# Mutating a nanobody against azurin

The target is azurin from Alcaligenaceae, a small copper protein that carries electrons.

Target sequence: MIRTSIHYGLALIVAGLVLTSAPTTAHAQACNAVVQSDDALRYTPQTIEVPRSCKDFTVTLTHSGRLPVLAMGHNWVLAKQSDMAGVARTGMLAGAAQDYIDPADRRVIAHTKVIGGGQAASVSFSVSALQPEETYAFFCTFAGHSPVMQGTLVLK

Starting nanobody: EVQLVESGGGLVKPGGSLRLSCAASGFTFSLRLMAWFRQAPGKEREFVSAIRRSGITYYARSVKGRFTISRDNAKNSLYLQMNSLRAEDTAVYYCAAIPLAGGPSEEDYLLYWGQGTLVTVSS

In silico complex, binder last:
């Protein structure tokens, strides 16, 4: 029953909304993020904020390109920013058969597999693996990509 | 030293044509996936086209049917024929050598970029 629509005809609710203190616009901070990648060697977004309230955080990587995985594959790899170059190097040497990740590389906090255009992959990791004062990077370890294909992950 | 040198950019009217060239040296050109990217002022980098060592080609949807990529391995050169140009094609165009998956040396895994050539499509 929508009888109350007449009661809103005075726009009292509209007028009443005038008194809202500016909303603290915490849109629900999800414990997940979608990261797009493409054939232009980019991530979107290039910054991920992880709420401290999350126990686990999930990243879904998508690839909107059309090049095949052997030509323009991407993964999403999380490590300390200071470790990015080393992780990218060991990943390059691990090669395509290992999704450009050395499985013994303990600097890797989380990673997806390598995907090509039209594909998606997800990874979850414990937020307790992150420290508030530390700087984290996410990057692609497909050979040659990390210098231009990277972003920042911050614990909030 | 690796060099990728683009040329052939310039000012052209809508509907016109340009042919870009990229002269490569300092690496094994014939083994690389070669690509064109572009970046318009104030915009993010965009993929344009790629060509594998086999000759298989790839195009962004925005340019397919208007642009043709080709390579001449004997001359270590990459080309982009651009037809039916539009204002939206205005950008700096970059030649790139894409990393070679499974190559025998670390240098095969490096991404190389040219310095770019400006294409302006304007009345």
């Amino acid at each position: 029953m929508i009888r109350t629509s007449i009661h809103y005809g005075l726009a009292l609710i509209v007028a009443g909304l005038v008194l809202t203190s500016a909303p603290t616009t915490a849109h629900a901070q999800a414990c997940n993020a979608v990261v797009q990648s493409d054939d232009a060697l980019r991530y979107t977004p290039q910054t991920i904020e992880v709420p401290r309230s999350c126990k686990d955080f999930t990243v879904t990587l998508t690839h909107s390109g059309r090049l095949p995985v052997l030509a323009m594959g991407h993964n999403w790899v999380l490590a300390k920013q200071s470790d990015m170059a080393g992780v990218a190097r060991t990943g390059m040497l691990a090669g395509a058969a290992q999704d450009y990740i050395d499985p013994a590389d303990r600097r890797v906090i989380a990673h997806t597999k390598v995907i090509g255009g039209g594909q998606a992959a997800s990874v979850s990791f414990s937020v307790s693996a992150l420290q508030p004062e530390e700087t984290y990077a996410f990057f692609c370890t497909f050979a040659g990509h990390s210098p231009v294909m990277q972003g920042t992950l911050v614990l909030k | 030293e690796v060099q990728l040198v683009e040329s052939g950019g310039g000012l052209v009217k809508p509907g016109g044509s340009l042919r870009l060239s990229c002269a490569a040296s300092g690496f094994t050109f014939s083994l690389r996936l070669m690509a064109w990217f572009r970046q318009a002022p104030g915009k993010e980098r965009e993929f344009v086209s790629a060509i594998r060592r086999s000759g298989i080609t790839y195009y962004a949807r925005s340019v397919k049917g208007r642009f043709t990529i080709s390579r001449d391995n004997a001359k270590n050169s990459l080309y982009l024929q651009m037809n039916s140009l539009r204002a939206e094609d205005t950008a700096v165009y970059y030649c790139a050598a894409i990393p070679l998956a499974g190559g025998p040396s670390e240098e095969d895994y490096l991404l190389y970029w040219g310095q770019g050539t400006l294409v302006t499509v304007s009345s």

The starting design, 123 residues long, sits against azurin with both its framework and its CDR loops. In the framework, F37, F47 and W113 rest on target D39, A40, L41 and L67, while E44 forms a salt bridge with target R42 and R45 hydrogen bonds to the neighboring target backbone. CDR1 and CDR2 meet the target loop running from R66 to A71, and CDR3 reaches across to target M72, M92, A143 and G144.

Residues are numbered sequentially along each chain, not by an antibody scheme. All structures and changes in binding here are computed, not measured. Each variant is built on the parent sequence, meaning the best design so far, and compared with it.

Variant 1. The binder changes L to D at position 33 in CDR1 and Y to L at position 58 in CDR2. L33 rests on target A71, and Y58 on target L67 and P68. Computed binding goes down sharply, and both mutations are dropped. No reliable pose emerges. Placing a charge against a nonpolar patch and removing an aromatic ring could each be costly.

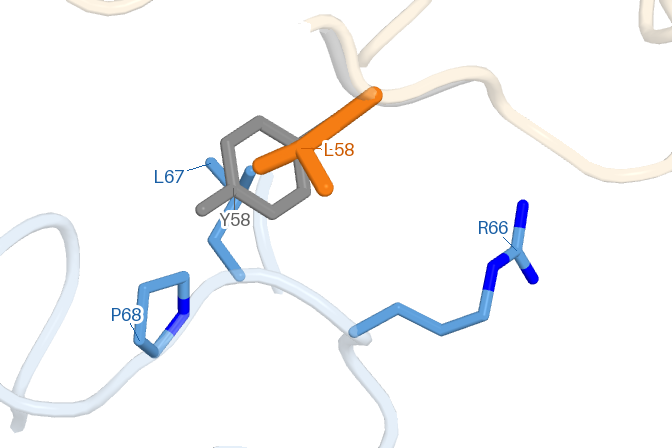
Y to L at position 58, laid onto the parent's pose, with the old side chain in gray, the new one in orange and target R66, L67 and P68 in blue. These views use one predicted model apiece and draw its polar contacts as dashes; only those that persist from model to model count as bonds in the text.

Variant 2. The mutation is E to P at position 106 in CDR3, where the glutamate forms a salt bridge with target R89 and touches target M92. The predicted effect is negative, so the parent sequence stays. Proline finds no lasting contact, and binder R61 stops packing against target R66. Beyond the lost contacts, proline's rigid backbone may suit this part of the loop poorly.

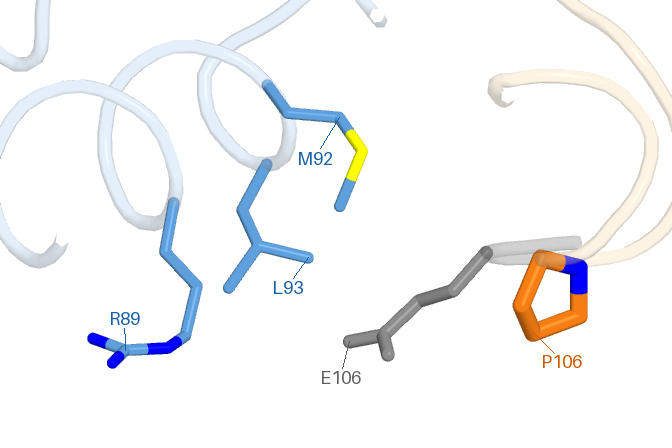
E to P at position 106, with target R89, M92 and L93.

Variant 3. In CDR2, Y to E at position 59 replaces a residue whose backbone hydrogen bonds to target R66. Predicted binding is essentially unchanged, and the tyrosine is retained. Glutamate makes the same bond, which probably explains the tolerance, since a backbone contact needs no particular side chain.

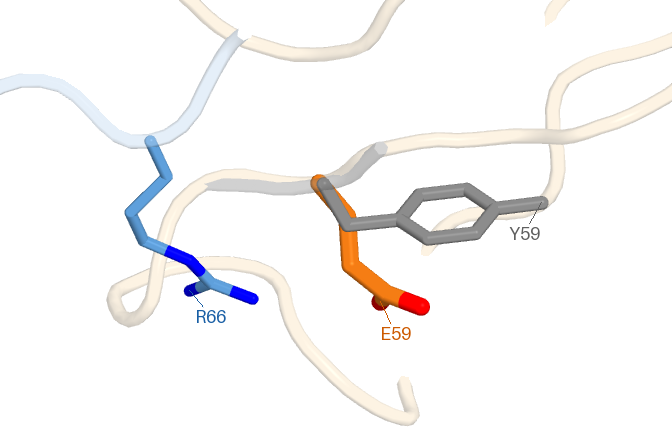
Y to E at position 59, beside target R66.

Variant 4. L to N at position 33 is paired with Y to W at position 58, replacing the side chains that cover target A71, L67 and P68. Predicted binding is greatly reduced, and neither is kept. The binder cannot be placed with confidence. Asparagine may be too polar for this patch or tryptophan too bulky, but the pair cannot tell us which.

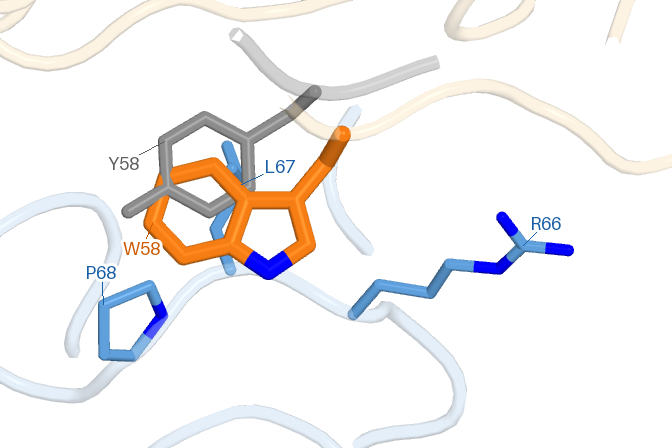
Y to W at position 58, with target R66, L67 and P68.

Variant 5. P to V at position 99 alters a CDR3 residue lying against target A143 and G144. The predicted effect is strongly negative, and proline stays. There is no dependable pose to inspect. Valine is also small and nonpolar, so the loss suggests that proline helps set the shape of the loop.

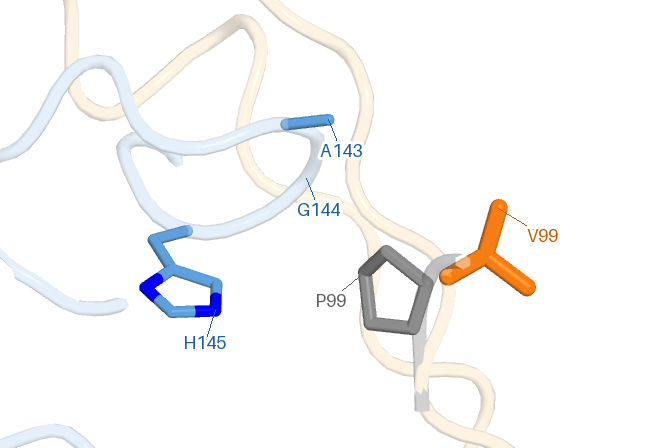
P to V at position 99, laid onto the parent's pose, with target A143, G144 and H145.

Variant 6. L to M at position 33 changes the CDR1 residue that touches target A71. Computed binding goes up, and this becomes the parent sequence. Methionine now lies against target P68, and its flexible, nonpolar chain may fit the loop more comfortably. The gain comes despite losses elsewhere, including the salt bridge from binder E106 to target R89, which therefore seems dispensable.

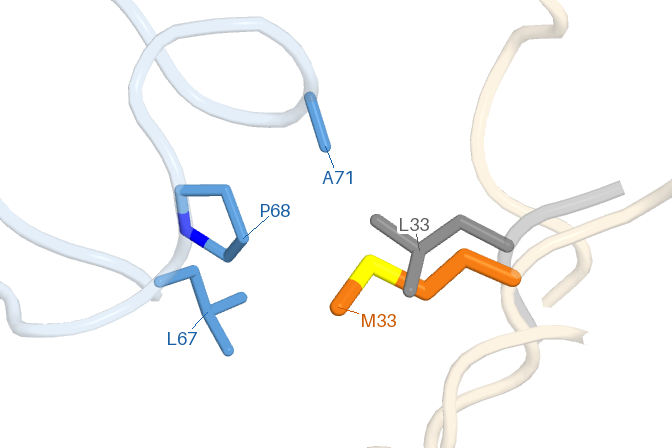
L to M at position 33, with target L67, P68 and A71.

Variant 7. The mutations are A to S at position 50 in CDR2 and I to T at position 98 in CDR3. In the parent sequence these residues contact target L67 and A71, respectively. Predicted binding is much reduced, and the pair is discarded. No trustworthy pose results. Both mutations bring a hydroxyl to a nonpolar contact, where it may give up water without finding a new partner.

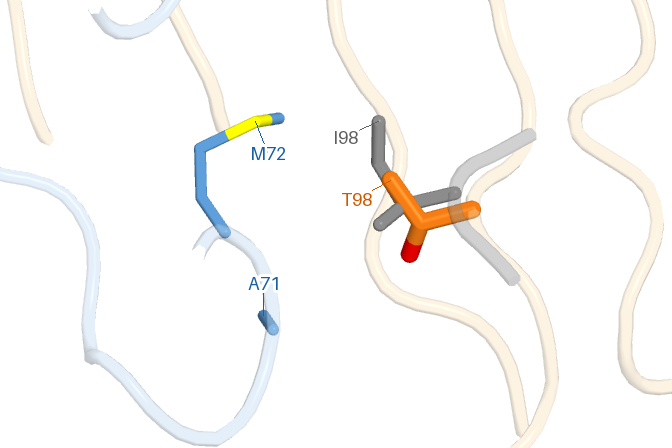
I to T at position 98, laid onto the parent's pose, with target A71 and M72.

Variant 8. R to Y at position 52 in CDR2 comes with Y to F at position 109 in CDR3. R52 only grazes target P68, while Y109 lies on target M92 and A143 and shares a backbone hydrogen bond with target G144. Computed binding goes down, leaving the parent sequence in place. Y52 settles against target P68, and F109 keeps the tyrosine's contacts. Binder M33 gains target A71 as binder A50 loses target L67. These contacts do not clearly explain the decline.

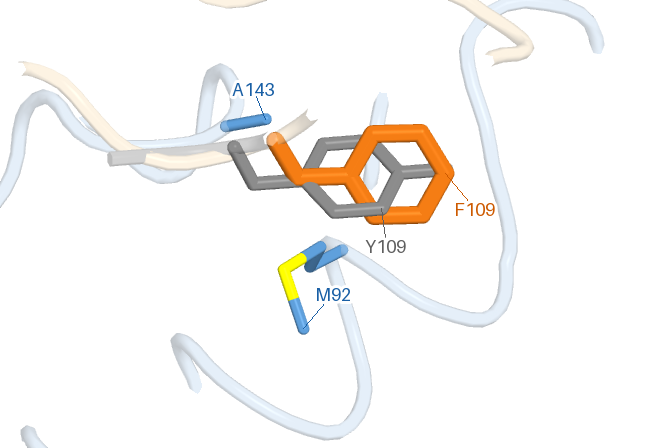
Y to F at position 109, with target M92 and A143.

Variant 9. CDR3 takes G to R at position 103 and L to G at position 110. Neither original residue has a steady hold on the target. The predicted effect is positive, and both mutations join the parent sequence. The new residues make no stable contact either, and binder Y109 loses its backbone bond to target G144. The contacts offer no explanation, though moving a glycine could change which shapes the loop prefers.

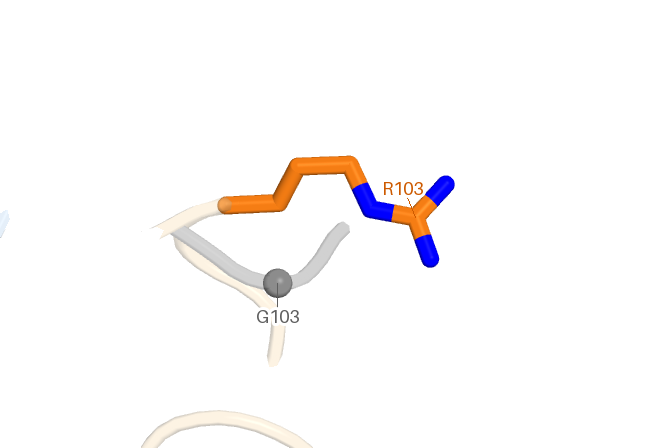
G to R at position 103, with no target residue near enough to draw.

Variant 10. Y to R at position 58 and Y to L at position 109 replace two aromatic residues, the first on target L67 and P68, the second on target M92 and A143. Computed binding falls steeply, so both tyrosines stay. R58 keeps only the contact with target L67, and L109 just brushes target A143. Thinner packing at either site could be responsible.

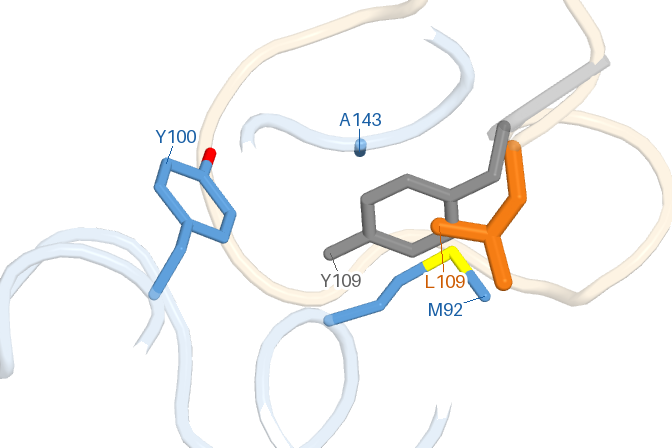
Y to L at position 109, with target M92, Y100 and A143.

Variant 11. This variant combines Y to L at position 59 with P to V at position 104 in CDR3. Y59 bonds to target R66 through its backbone, and P104 leans on target L93. Predicted binding stays about level, and neither mutation is adopted. L59 preserves the backbone bond, while V104 lightly touches target M92 and L93. Neither original side chain appears critical.

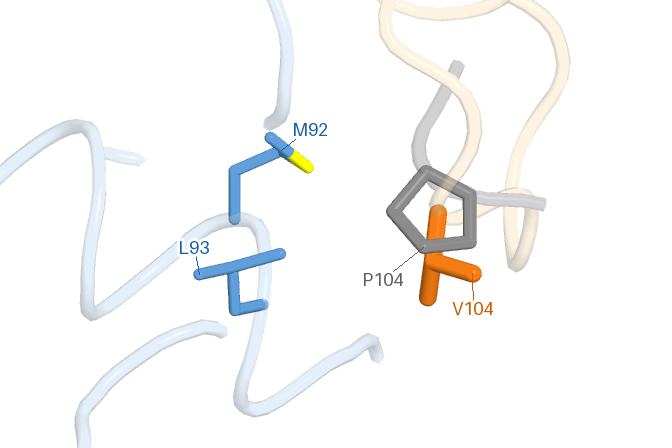
P to V at position 104, with target M92 and L93.

Variant 12. In CDR3, A to F at position 101 accompanies L to S at position 111. A101 touches target L70 and shares a backbone hydrogen bond with it, and L111 sits against target L41 and G144. The predicted effect is heavily negative, and the parent sequence stands. F101 spreads over target L70, A96, Y100 and F142 but lacks the backbone bond. S111 hydrogen bonds to the backbone of target G144 but leaves target L41. Either loss may outweigh the added contacts.

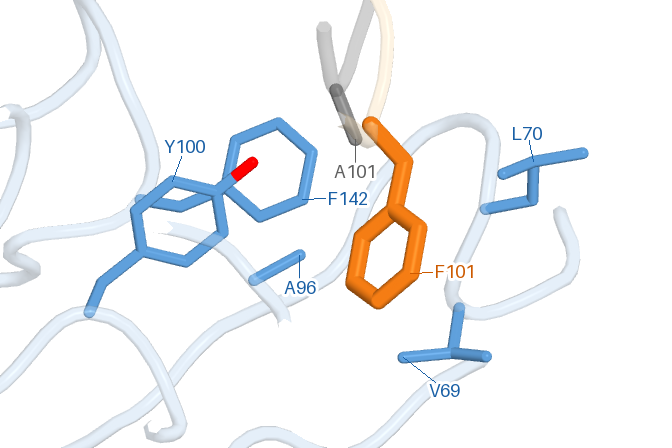
A to F at position 101, with target V69, L70, A96, Y100 and F142.

Variant 13. R to Y at position 32 in CDR1 is paired with I to V at position 98. R32 has no consistent target contact, and I98 only skims target A71 and M72. Predicted binding is greatly improved, and both are carried forward. Y32 still lacks a steady contact, and V98 skims the same residues. Elsewhere, binder F37 gains target L41 and binder L100 gains target L70, while binder Y109 leaves target M92. The benefit may come indirectly from how the binder settles, and neither mutation can be credited alone.

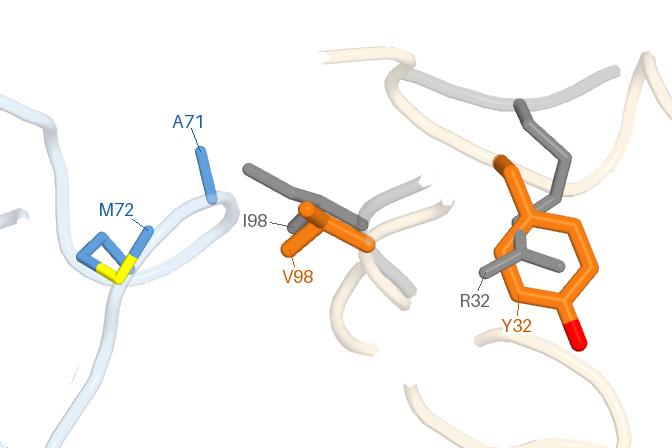
I to V at position 98 and R to Y at position 32, with target A71 and M72.

Variant 14. L to K at position 100 changes a CDR3 residue that lies across target L70 and A71. Computed binding drops a long way, and leucine is retained. Lysine makes no steady contact and the pose shifts. Binder residues 102 to 104 find new contacts, but binder S105 lets go of target M92 and L93, and binder F37 loses target L41. A charged side chain is probably a poor substitute on this hydrophobic spot.

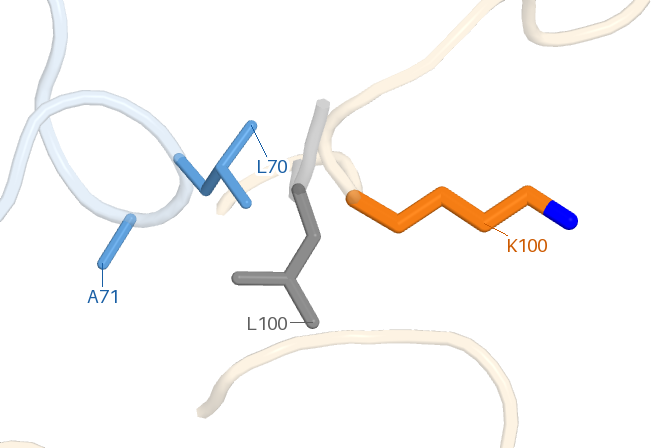
L to K at position 100, with target L70 and A71.

Variant 15. The single mutation is L to T at position 111, where leucine contacts target L41 and G144. The predicted effect is large and negative, so the parent sequence is kept. Threonine hydrogen bonds to the backbone of target G144 but no longer reaches target L41. The binder shifts, with its L100 losing target L70 and its S105 losing target M92 and L93. The new hydrogen bonds apparently cannot replace leucine's nonpolar packing.

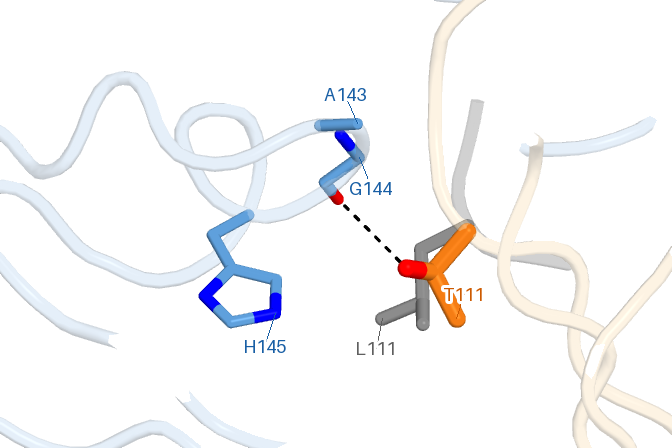
L to T at position 111, with the old binder laid onto the new pose beside target A143, G144 and H145.

Variant 16. E to R at position 106 reverses the charge of a residue that now only grazes target M92. Computed binding hardly moves, and the glutamate stays. Arginine brushes target M92 and L93, and binder E107 picks up a contact with target M92. Charge seems to matter little at this peripheral position.

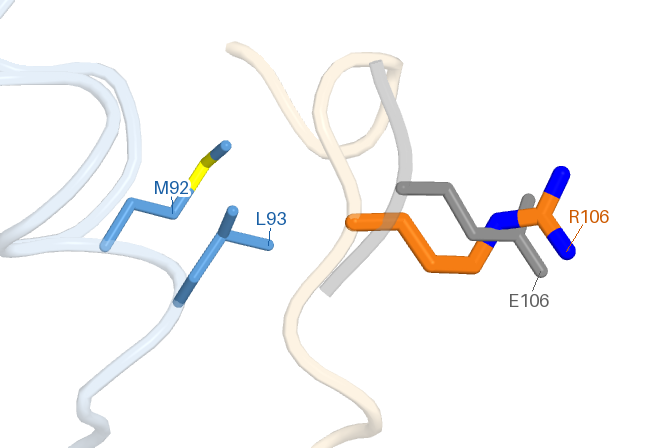
E to R at position 106, with target M92 and L93.

Variant 17. E to I at position 106 comes with L to N at position 111. The glutamate lightly touches target M92, and the leucine rests on target L41 and G144. Predicted binding is severely reduced, and both are rejected. No reliable pose is found. Asparagine is the likelier cause, given the other polar replacements at position 111, although this pair does not isolate it.

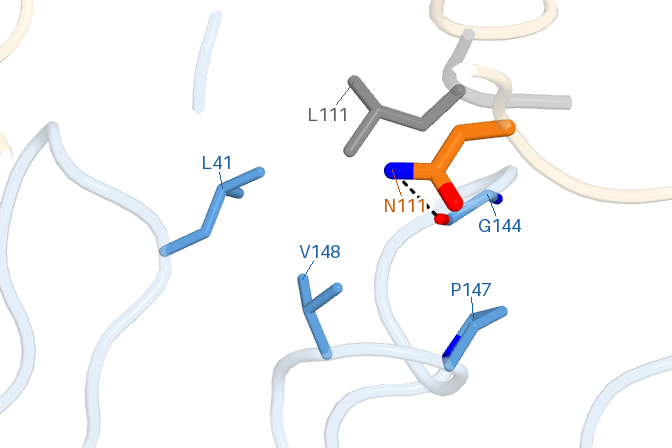
L to N at position 111, with target L41, G144, P147 and V148.

The best design overall is variant 13, with a confidently modelled interface and predicted binding far better than at the start. It carries R to Y at position 32, L to M at position 33, I to V at position 98, G to R at position 103 and L to G at position 110.

Final sequence: EVQLVESGGGLVKPGGSLRLSCAASGFTFSLYMMAWFRQAPGKEREFVSAIRRSGITYYARSVKGRFTISRDNAKNSLYLQMNSLRAEDTAVYYCAAVPLAGRPSEEDYGLYWGQGTLVTVSS

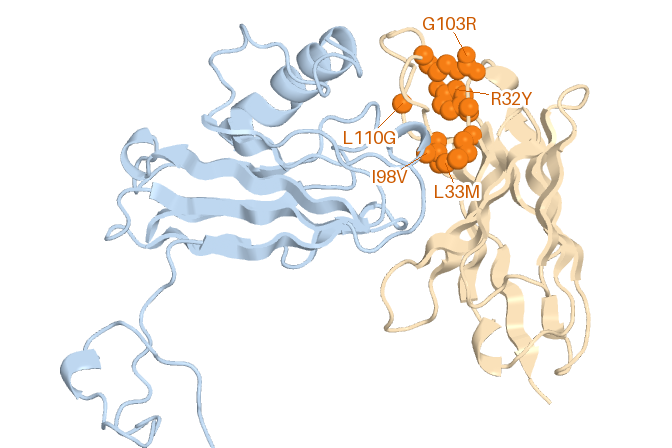
The final complex, with azurin in pale blue, the nanobody in pale orange and the side chains that differ from the start as orange spheres.

Against this target, the predictions favor nonpolar side chains covering azurin's hydrophobic surface. The clearest evidence is for binder L111 on target L41 and G144, binder L100 on target L70 and A71, and binder P99 on target A143. Methionine is preferred to leucine at binder position 33. Paired mutations suggest, less firmly, keeping binder Y58 over target L67 and P68 and a small residue at 101, where the backbone bonds to target L70. Framework residues F37, E44, R45, F47 and W113 hold the target stretch from D39 to R42, though no variant tests them.

The predictions also favor binder Y32 with V98, and R103 with G110, as pairs, even though these residues have little or no contact with azurin. Binder position 59 tolerates different side chains, and 106 accepts either charge. The changes to avoid are proline at 106, loss of proline at 99, and polar or charged residues at 100, 111 and probably 33, even where they offer a new hydrogen bond.